# Mutating a minibinder against a Mytilus PH domain-containing protein

The target is a PH domain-containing protein from Mytilus, possibly a single domain of it.

Target sequence: MRIDDGILTYIAASITVPITRQGFLWKKGENGNFLRRWFVLKRNMLFYFEKMNDKKPHGVIILEGVIAKRAADYSGLVFEISPSTGTEGRRYLLEASSDSEMKSWITSLSHSSFEVIKKQYEFLKKEYEKRLKRKKNPCDKPCS

Starting binder: MSDFEKALKQFLEAFKDDFSSKDPEAFEKSFDDFKKKHPHLSRSQLLFVMQIMFLFWEIISKQ

Here is the predicted structure of the unmutated complex.
Amino acid sequence: MRIDDGILTYIAASITVPITRQGFLWKKGENGNFLRRWFVLKRNMLFYFEKMNDKKPHGVIILEGVIAKRAADYSGLVFEISPSTGTEGRRYLLEASSDSEMKSWITSLSHSSFEVIKKQYEFLKKEYEKRLKRKKNPCDKPCS
Amino acid sequence: MSDFEKALKQFLEAFKDDFSSKDPEAFEKSFDDFKKKHPHLSRSQLLFVMQIMFLFWEIISKQ
């Protein structure tokens, strides 16, 4: 998904949101050519930049409803991020420079999707409970 | 572009004008409006949108 300016650009750039993994990968573009992009994984968002030092990402791959695995229809070092069964979306093809790099990316992408959903559920449950208390005792500031 | 990506872009466009909002009630209203507008989104899709709002709120609260 291509990014214009806005909230996702702030998340991509902010040091408040820690980087899980970053590095160069070759991404298959819409014209069918693989282009080298700088990738930055934050939570369940995989940002990609035209160049390593760019401030604004070119796009983001949303890791909701997807799986990461080797691309069976490609040779050795290509993996995919594709929709889970019964969901819609785009198939992304990424080429690593080594088998160990590819395996590490697949692991990081799979882990980030699961861990973020779990943490998000726990966080949202806690925030909902705080709001119920606020409606009984109106207070401006959220408590930890 | 998927239905979720379309919904997400619409949400991000509408929410970006609310940069100064740090109030949980404004968050709740924005999210409730989004849910009503997109009744076919899954629970995991809705949680993704909620994550974006909380991350952005965390970022602007530290400025």
């Amino acid at each position: 998904m291509r990014i214009d300016d806005g909230i996702l650009t702030y998340i991509a750039a902010s040091i408040t949101v820690p980087i899980t993994r970053q590095g160069f990968l070759w991404k298959k573009g819409e014209n069918g050519n693989f282009l080298r992009r700088w990738f930055v994984l934050k939570r369940n968002m995989l940002f990609y930049f035209e160049k390593m030092n760019d401030k604004k990402p070119h796009g983001v791959i949303i890791l909701e409803g997807v799986i990461a695995k080797r691309a069976a229809d490609y040779s050795g070092l290509v993996f995919e991020i594709s929709p889970s069964t019964g969901t819609e979306g785009r198939r992304y093809l990424l080429e690593a420079s080594s088998d160990s790099e590819m395996k590490s990316w697949i692991t990081s992408l799979s882990h980030s999707s699961f861990e973020v959903i779990k943490k998000q559920y726990e966080f949202l449950k806690k925030e909902y409970e705080k709001r119920l208390k606020r409606k009984k005792n109106p207070c401006d500031k959220p408590c930890s | 572009m998927s239905d979720f990506e379309k919904a997400l872009k619409q949400f991000l466009e509408a929410f970006k004008d609310d940069f100064s909002s740090k109030d949980p009630e404004a968050f709740e209203k924005s999210f409730d409006d989004f849910k009503k507008k997109h009744p076919h989104l899954s629970r995991s899709q809705l949680l993704f949108v909620m994550q974006i709002m909380f991350l952005f709120w965390e970022i602007i609260s530290k400025q």

Every structure here is predicted, and every effect on binding is computed from those structures rather than measured.

## Candidate 1

Consider p.Leu8Tyr + p.Phe48Ile + p.Ile52Val. Relative to the starting binder, predicted affinity is sharply lowered, and no reliable pose emerges. In the parent sequence, binder Leu8 touches target Met1, while the third helix sets Phe48 against target Asn44, Met45, Ile62 and Glu64, and Ile52 against target Leu8, Ile11 and Met45. Shrinking both helix-three side chains may leave this largely hydrophobic patch underfilled.

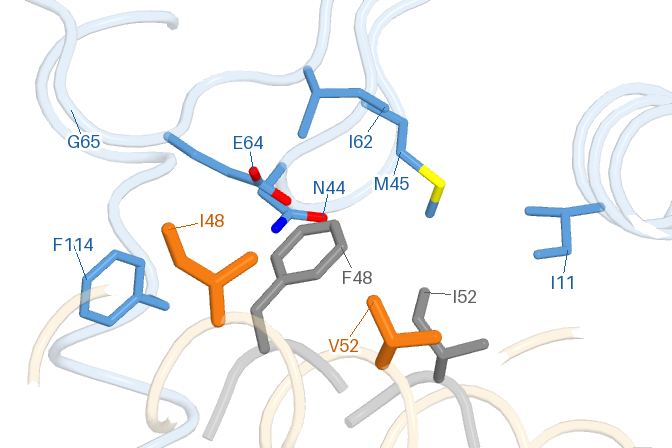
Close-up of p.Phe48Ile + p.Ile52Val near target Ile11, Asn44, Met45 and Ile62, with old side chains gray, new ones orange and target residues blue. Only one of the repeated predictions is pictured each time, with dashes for its possible hydrogen bonds; the text goes by what most predictions agree on, which may be fewer bonds.

## Candidate 2

In the p.Ser2Thr + p.Phe19Leu + p.Phe56Met variant, modelled recognition of the target is better. Binder Thr2 keeps serine's contact with target Glu88. Leu19 trades a glancing touch on target Tyr10 for packing against Ile7, and the flexible Met56 adds target Ile11 to its existing partners, Ile7 and Tyr10. A closer fit to this nonpolar helix face may explain the gain. This becomes the parent sequence.

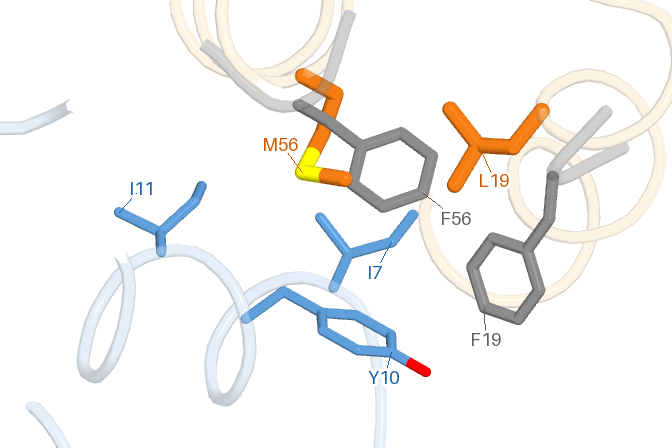
p.Phe56Met + p.Phe19Leu beside target Ile7, Tyr10 and Ile11.

## Candidate 3

Upon p.Glu5Asn + p.Gln45Ala + p.Leu47Asn + p.Leu55Tyr, the complex is predicted to form far less readily, with no dependable placement. The parent's Glu5 rests on target Met1, and its Gln45 only grazes Glu64. Likelier sources of trouble are polar asparagine replacing Leu47 against target Leu124, and bulky tyrosine replacing Leu55 among target Ile11, Val17 and Arg43.

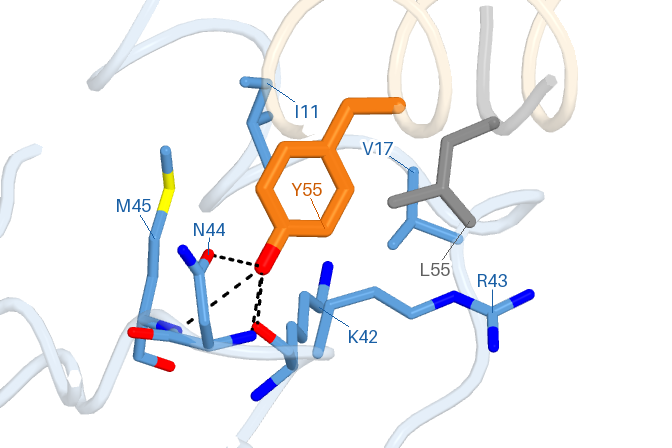
p.Leu55Tyr with target Ile11, Val17 and Arg43.

## Candidate 4

Consider p.Thr2Lys + p.Met50Phe + p.Met56Phe + p.Ile59Phe. Expected affinity falls steeply, and the pose is uncertain. The parent's Thr2 touches target Glu88, Met50 touches Leu124, and Met56 and Ile59 cover the stretch from target Ile7 to Val17. The starting binder accommodates Phe56, so crowding from the other rigid rings, or their combination, is more plausible.

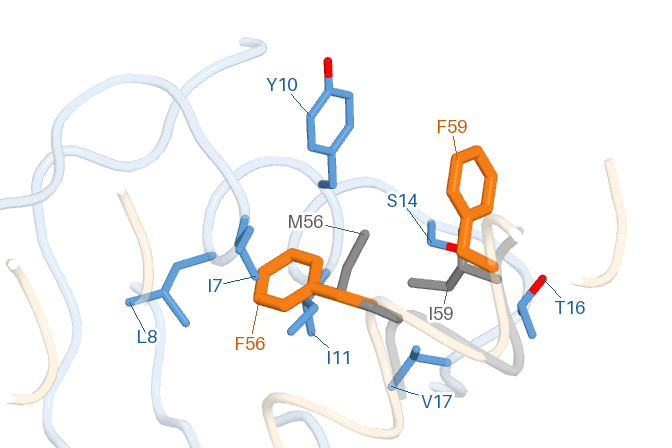
p.Ile59Phe + p.Met56Phe, overlaid on the parent's pose, near target Ile7, Tyr10, Ile11 and Val17.

## Candidate 5

In the p.Phe54Gln + p.Leu55Met + p.Trp57Tyr variant, predicted recognition is much poorer. Binder Gln54 gives up phenylalanine's contact with target Phe123 and hydrogen-bonds to Gln120. Met55 adds target Met45, and Tyr57 reaches target Tyr121 and Tyr128, where tryptophan has no steady partner. However, the binder shifts, losing Ile52's packing on target Ile11 and Glu28's salt bridge to target Arg131. The new contacts apparently do not compensate.

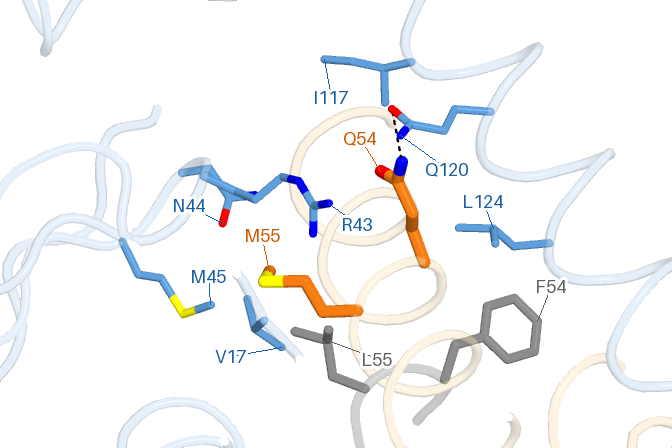
p.Leu55Met + p.Phe54Gln with target Met45, Gln120 and Leu124.

## Candidate 6

Upon p.Asp3Glu + p.Met56Tyr + p.Lys62Asn, the modelled complex forms more readily. Binder Glu3 retains a backbone hydrogen bond to target Glu88, and its longer side chain seems to ease aspartate's like-charge repulsion there. Tyr56 holds target Ile7 and Tyr10 but lets go of Ile11, while Asn62 largely withdraws from target Thr16. Elsewhere, binder Ile52 regains target Leu8. All three mutations enter the parent sequence.

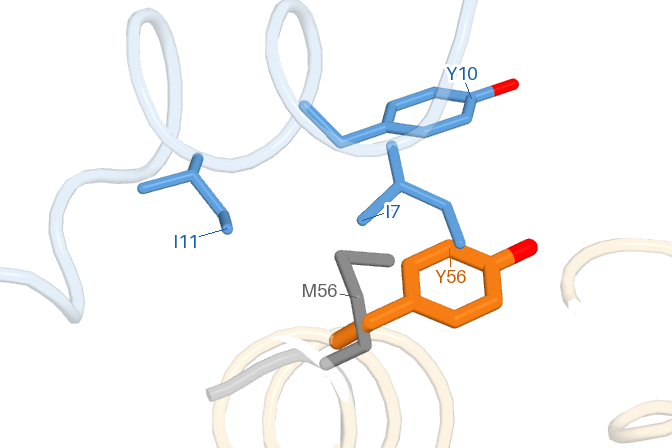
p.Met56Tyr beside target Ile7, Tyr10 and Ile11.

## Candidate 7

Consider p.Glu28Gly + p.Ser44Thr + p.Tyr56Met. Relative to the parent sequence, computed affinity is lowered. Binder Thr44 preserves the hydrogen bond to target Glu64 and adds Phe114. Met56 recovers target Ile11, but binder Ile52 again loses target Leu8. Position 28 has no steady contact either way, though glycine may destabilize the binder's second helix.

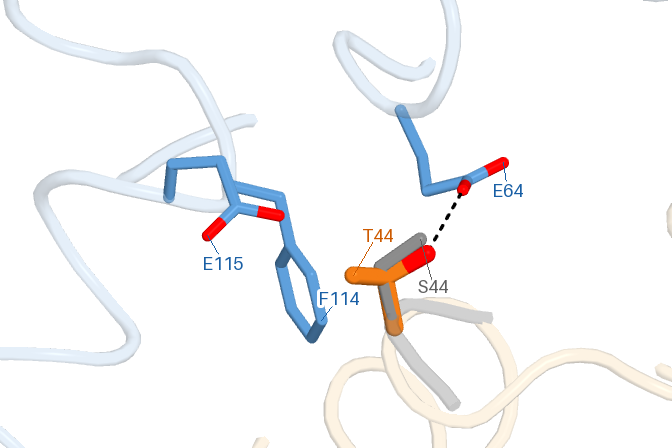
p.Ser44Thr near target Glu64 and Phe114.

## Candidate 8

In the p.Lys22Arg + p.Glu58Asp + p.Ile59Phe variant, recognition is predicted to be poorer. Binder position 22 stays off the interface, and Asp58 merely brushes target Arg131. The clearest change is at 59: isoleucine packs against target Tyr10, Ile11 and Ser14, whereas phenylalanine keeps only Tyr10. A compact, branched side chain seems to fit here better than a flat ring.

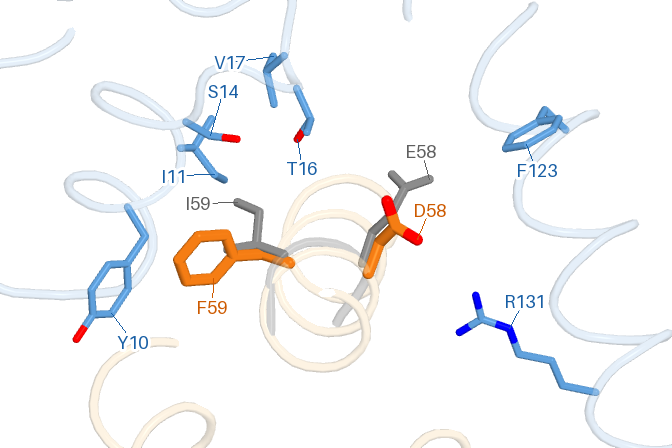
p.Ile59Phe + p.Glu58Asp with target Tyr10, Ile11, Ser14 and Arg131.

## Candidate 9

Upon p.Ser44Arg + p.Met50Gly + p.Phe54Asn, the complex is expected to form less readily. Binder Arg44 replaces serine's hydrogen bond to target Glu64 with a salt bridge. However, Asn54 touches target Phe123 instead of Leu124 and Tyr128, the pose shifts, and binder Trp57 leaves target Arg131. Lost aromatic packing may outweigh the charge pair, and Gly50, though without a steady contact, could loosen its helix.

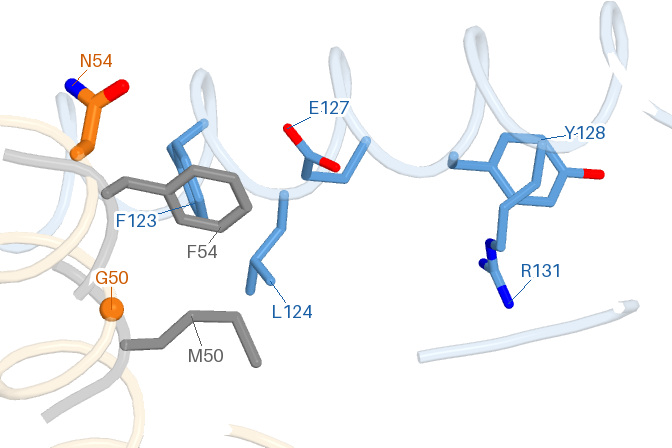
p.Phe54Asn + p.Met50Gly facing target Phe123, Leu124 and Tyr128.

## Candidate 10

Consider p.Pro24Val + p.Gln45Thr + p.Ile52Met + p.Ile59Tyr. Predicted affinity drops greatly, leaving no trustworthy pose. The parent's Pro24 and Gln45 make little or no target contact. Its isoleucines, by contrast, flank target Ile11, with Ile52 also meeting Leu8 and Met45. Reshaping both probably disrupts that close fit.

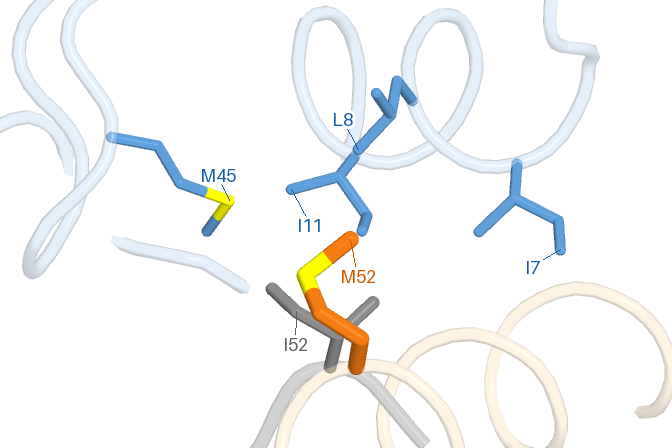
p.Ile52Met among target Leu8, Ile11 and Met45.

## Candidate 11

In the p.Glu5Phe + p.Lys9Leu + p.Asp23Glu + p.Arg43Ile variant, modelled recognition is far poorer. Binder Phe5 extends from target Met1 to Leu8, Val60 and Ile62, and Glu23 gains a salt bridge to target Lys135. Leu9 skims target Leu8 instead of Arg2, and position 43 still lacks a steady partner. These mostly favorable-looking contacts do not explain the decline.

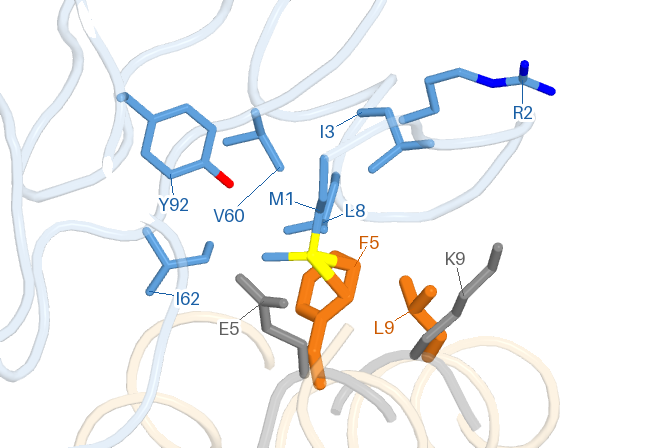
p.Glu5Phe + p.Lys9Leu near target Met1, Leu8, Val60 and Ile62.

## Candidate 12

Upon p.Lys9Phe + p.Ile52Val + p.Trp57Tyr, the predicted complex forms much less readily. Binder Phe9 spreads over target Met1, Ile3, Leu8 and Ile62, where lysine hardly engages. But the shorter Val52 loses target Ile11 and Met45, and Tyr57 loses tryptophan's packing on target Glu127 and Arg131. Added bulk in the first helix seemingly cannot repay these losses in the third.

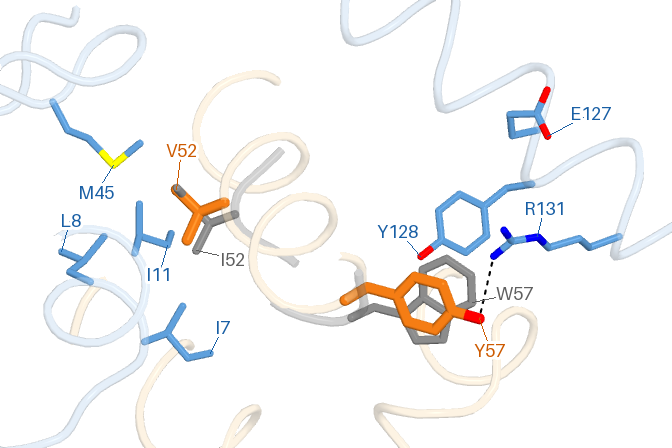
p.Ile52Val + p.Trp57Tyr with target Ile11, Met45, Glu127 and Arg131.

## Candidate 13

Consider p.Glu28Ile + p.Ser44Gln + p.Phe54Leu. The binder's modelled affinity is lowered. Its Ile28 picks up target Tyr128, but Gln44 forfeits serine's hydrogen bond to target Glu64, and Leu54 keeps target Leu124 while exchanging Tyr128 for Gln120. Either the missing bond or the missing ring could account for the result.

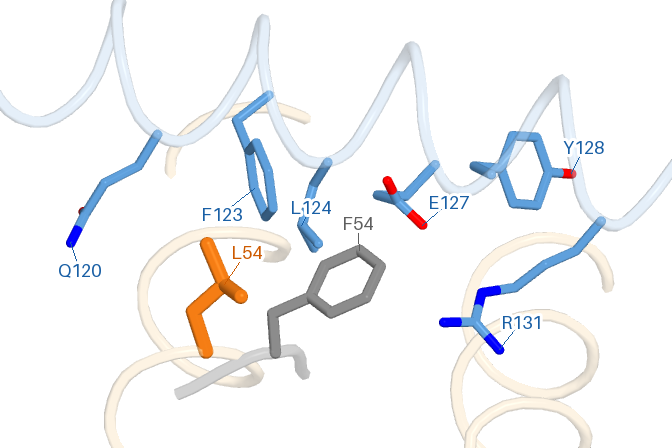
p.Phe54Leu beside target Gln120, Leu124 and Tyr128.

## Candidate 14

In the p.Phe48Tyr + p.Tyr56Phe + p.Trp57Tyr variant, computed recognition is poorer. Binder Tyr48 hydrogen-bonds to the backbone of target Asn44 but leaves Met45, while binder Ile52 loses target Ile11. Phe56 keeps tyrosine's partners, and Tyr57 again misses target Glu127 and Arg131. The new bond may be a poor trade for this packing.

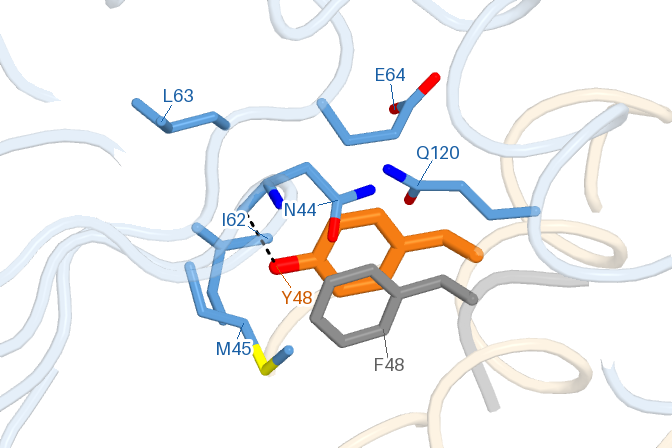
p.Phe48Tyr with target Asn44, Met45, Ile62 and Glu64.

## Candidate 15

Upon p.Lys9Ile + p.Phe15Tyr + p.Arg43Glu + p.Gln45Arg, the complex is predicted to form more readily. Binder Arg45 turns a faint touch on target Glu64 into a salt bridge, and Ile9 packs against target Met1, where lysine only grazes Arg2. Tyr15 and Glu43 make little or no contact. Charge pairing and nonpolar packing are plausible contributors, though neither is tested alone. This becomes the parent sequence.

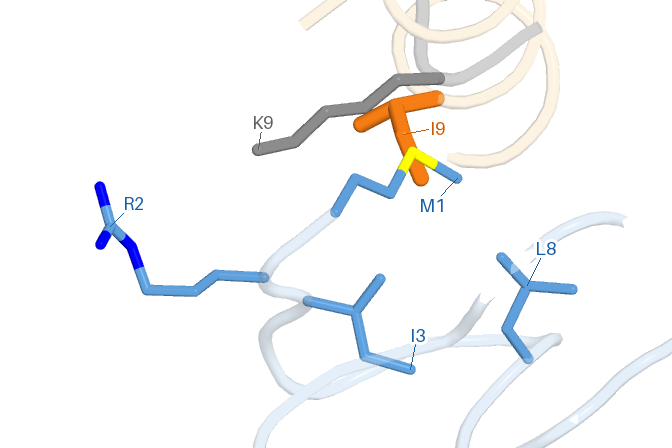
p.Lys9Ile near target Met1, Arg2 and Ile3.

## Candidate 16

Consider p.Leu8Lys + p.Leu12Phe + p.Arg45His. Expected affinity is greatly lowered, and the binder finds no convincing pose. Histidine, shorter and mostly neutral, is unlikely to sustain Arg45's salt bridge to target Glu64. Phenylalanine may also crowd Leu12's place against target Ile7 and Leu8, while Lys8 brings charge near the nonpolar target Met1 and Ile62.

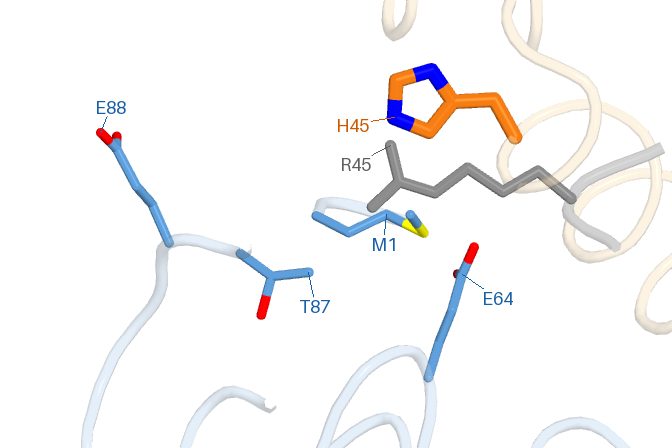
p.Arg45His near target Glu64, Thr87 and Glu88.

## Candidate 17

In the p.Phe54Gln + p.Leu55Met + p.Trp57Tyr variant, now built on the current parent sequence, predicted recognition is poorer. Binder Gln54 loses target Phe123 and Glu127, and Tyr57 loses target Arg131. Met55 adds target Val17 and Met45, but binder Phe48 leaves Met45 and Ile52 leaves target Ile11. As in candidate 5, methionine may be displacing its neighbors.

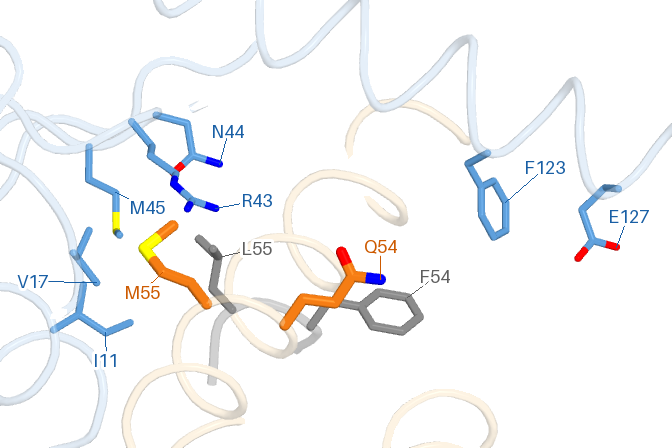
p.Leu55Met + p.Phe54Gln with target Val17, Met45, Phe123 and Glu127.

## Candidate 18

Upon p.Thr2Tyr + p.Glu5Met + p.Ser44Arg + p.Ile59Asn, the modelled complex forms far less readily and has no reliable pose. The parent's Thr2, Glu5 and Ser44 meet target Glu88, Met1 and Glu64, respectively. Polar Asn59 is probably a poor substitute for isoleucine against target Ile11, Ser14 and Val17, and Arg44 beside binder Arg45 may add repulsion.

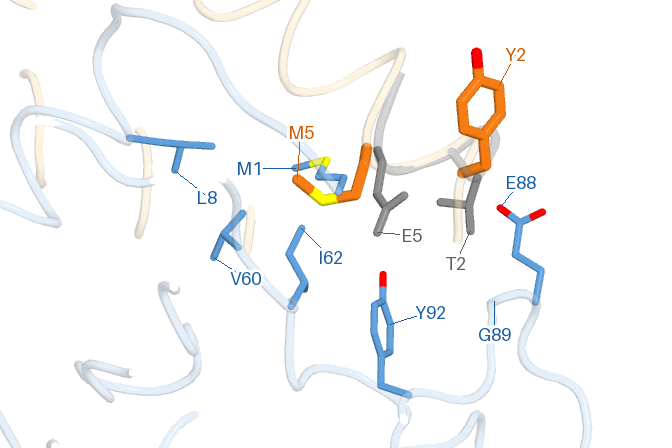
p.Glu5Met + p.Thr2Tyr, overlaid on the parent's pose, near target Met1, Leu8 and Glu88.

## The final design and what the target wants

Candidate 15, which also carries the mutations of candidates 2 and 6, is the best overall. It is predicted to bind far better than the starting design, with a confidently modelled interface.

Final binder: MTEFEKALIQFLEAYKDDLSSKDPEAFEKSFDDFKKKHPHLSESRLLFVMQIMFLYWEIISNQ

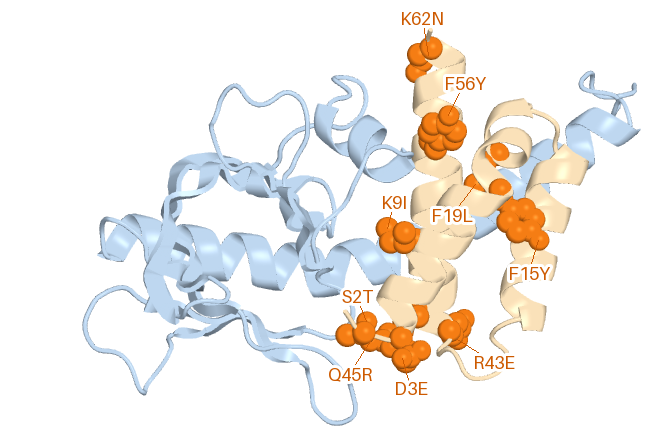
The whole final complex, with the target pale blue, the binder pale orange and side chains that differ from the start as orange spheres.

The predictions favor keeping the hydrophobic face of the binder's third helix. Phe48 covers target Met45 and Ile62, while the aliphatic Ile52, Leu55 and Ile59 surround target Ile11. The aromatic Phe54 and Trp57 meet the target helix bearing Phe123, Glu127 and Arg131. Position 56 is more tolerant, with tyrosine retained against target Ile7 and Tyr10. In the first helix, the favored design uses medium-sized nonpolar residues: Ile9 against target Met1, and Leu12 and Leu19 against target Ile7.

Around this core, the predictions favor complementing the target's acidic residues. Binder Ser44 offers target Glu64 a hydrogen bond, and Arg45 offers it a positive charge. Near target Glu88, binder Glu3 keeps a backbone hydrogen bond without aspartate's close like-charge contact.

The changes to avoid are resizing binder Phe48, Ile52 or Leu55, placing a ring or polar group at 59, removing the ring at 54, and shrinking Trp57. Each appears only in candidates predicted to bind less well, although always alongside other mutations, so individual blame remains an inference. New contacts elsewhere generally do not rescue a candidate that gives up this packing.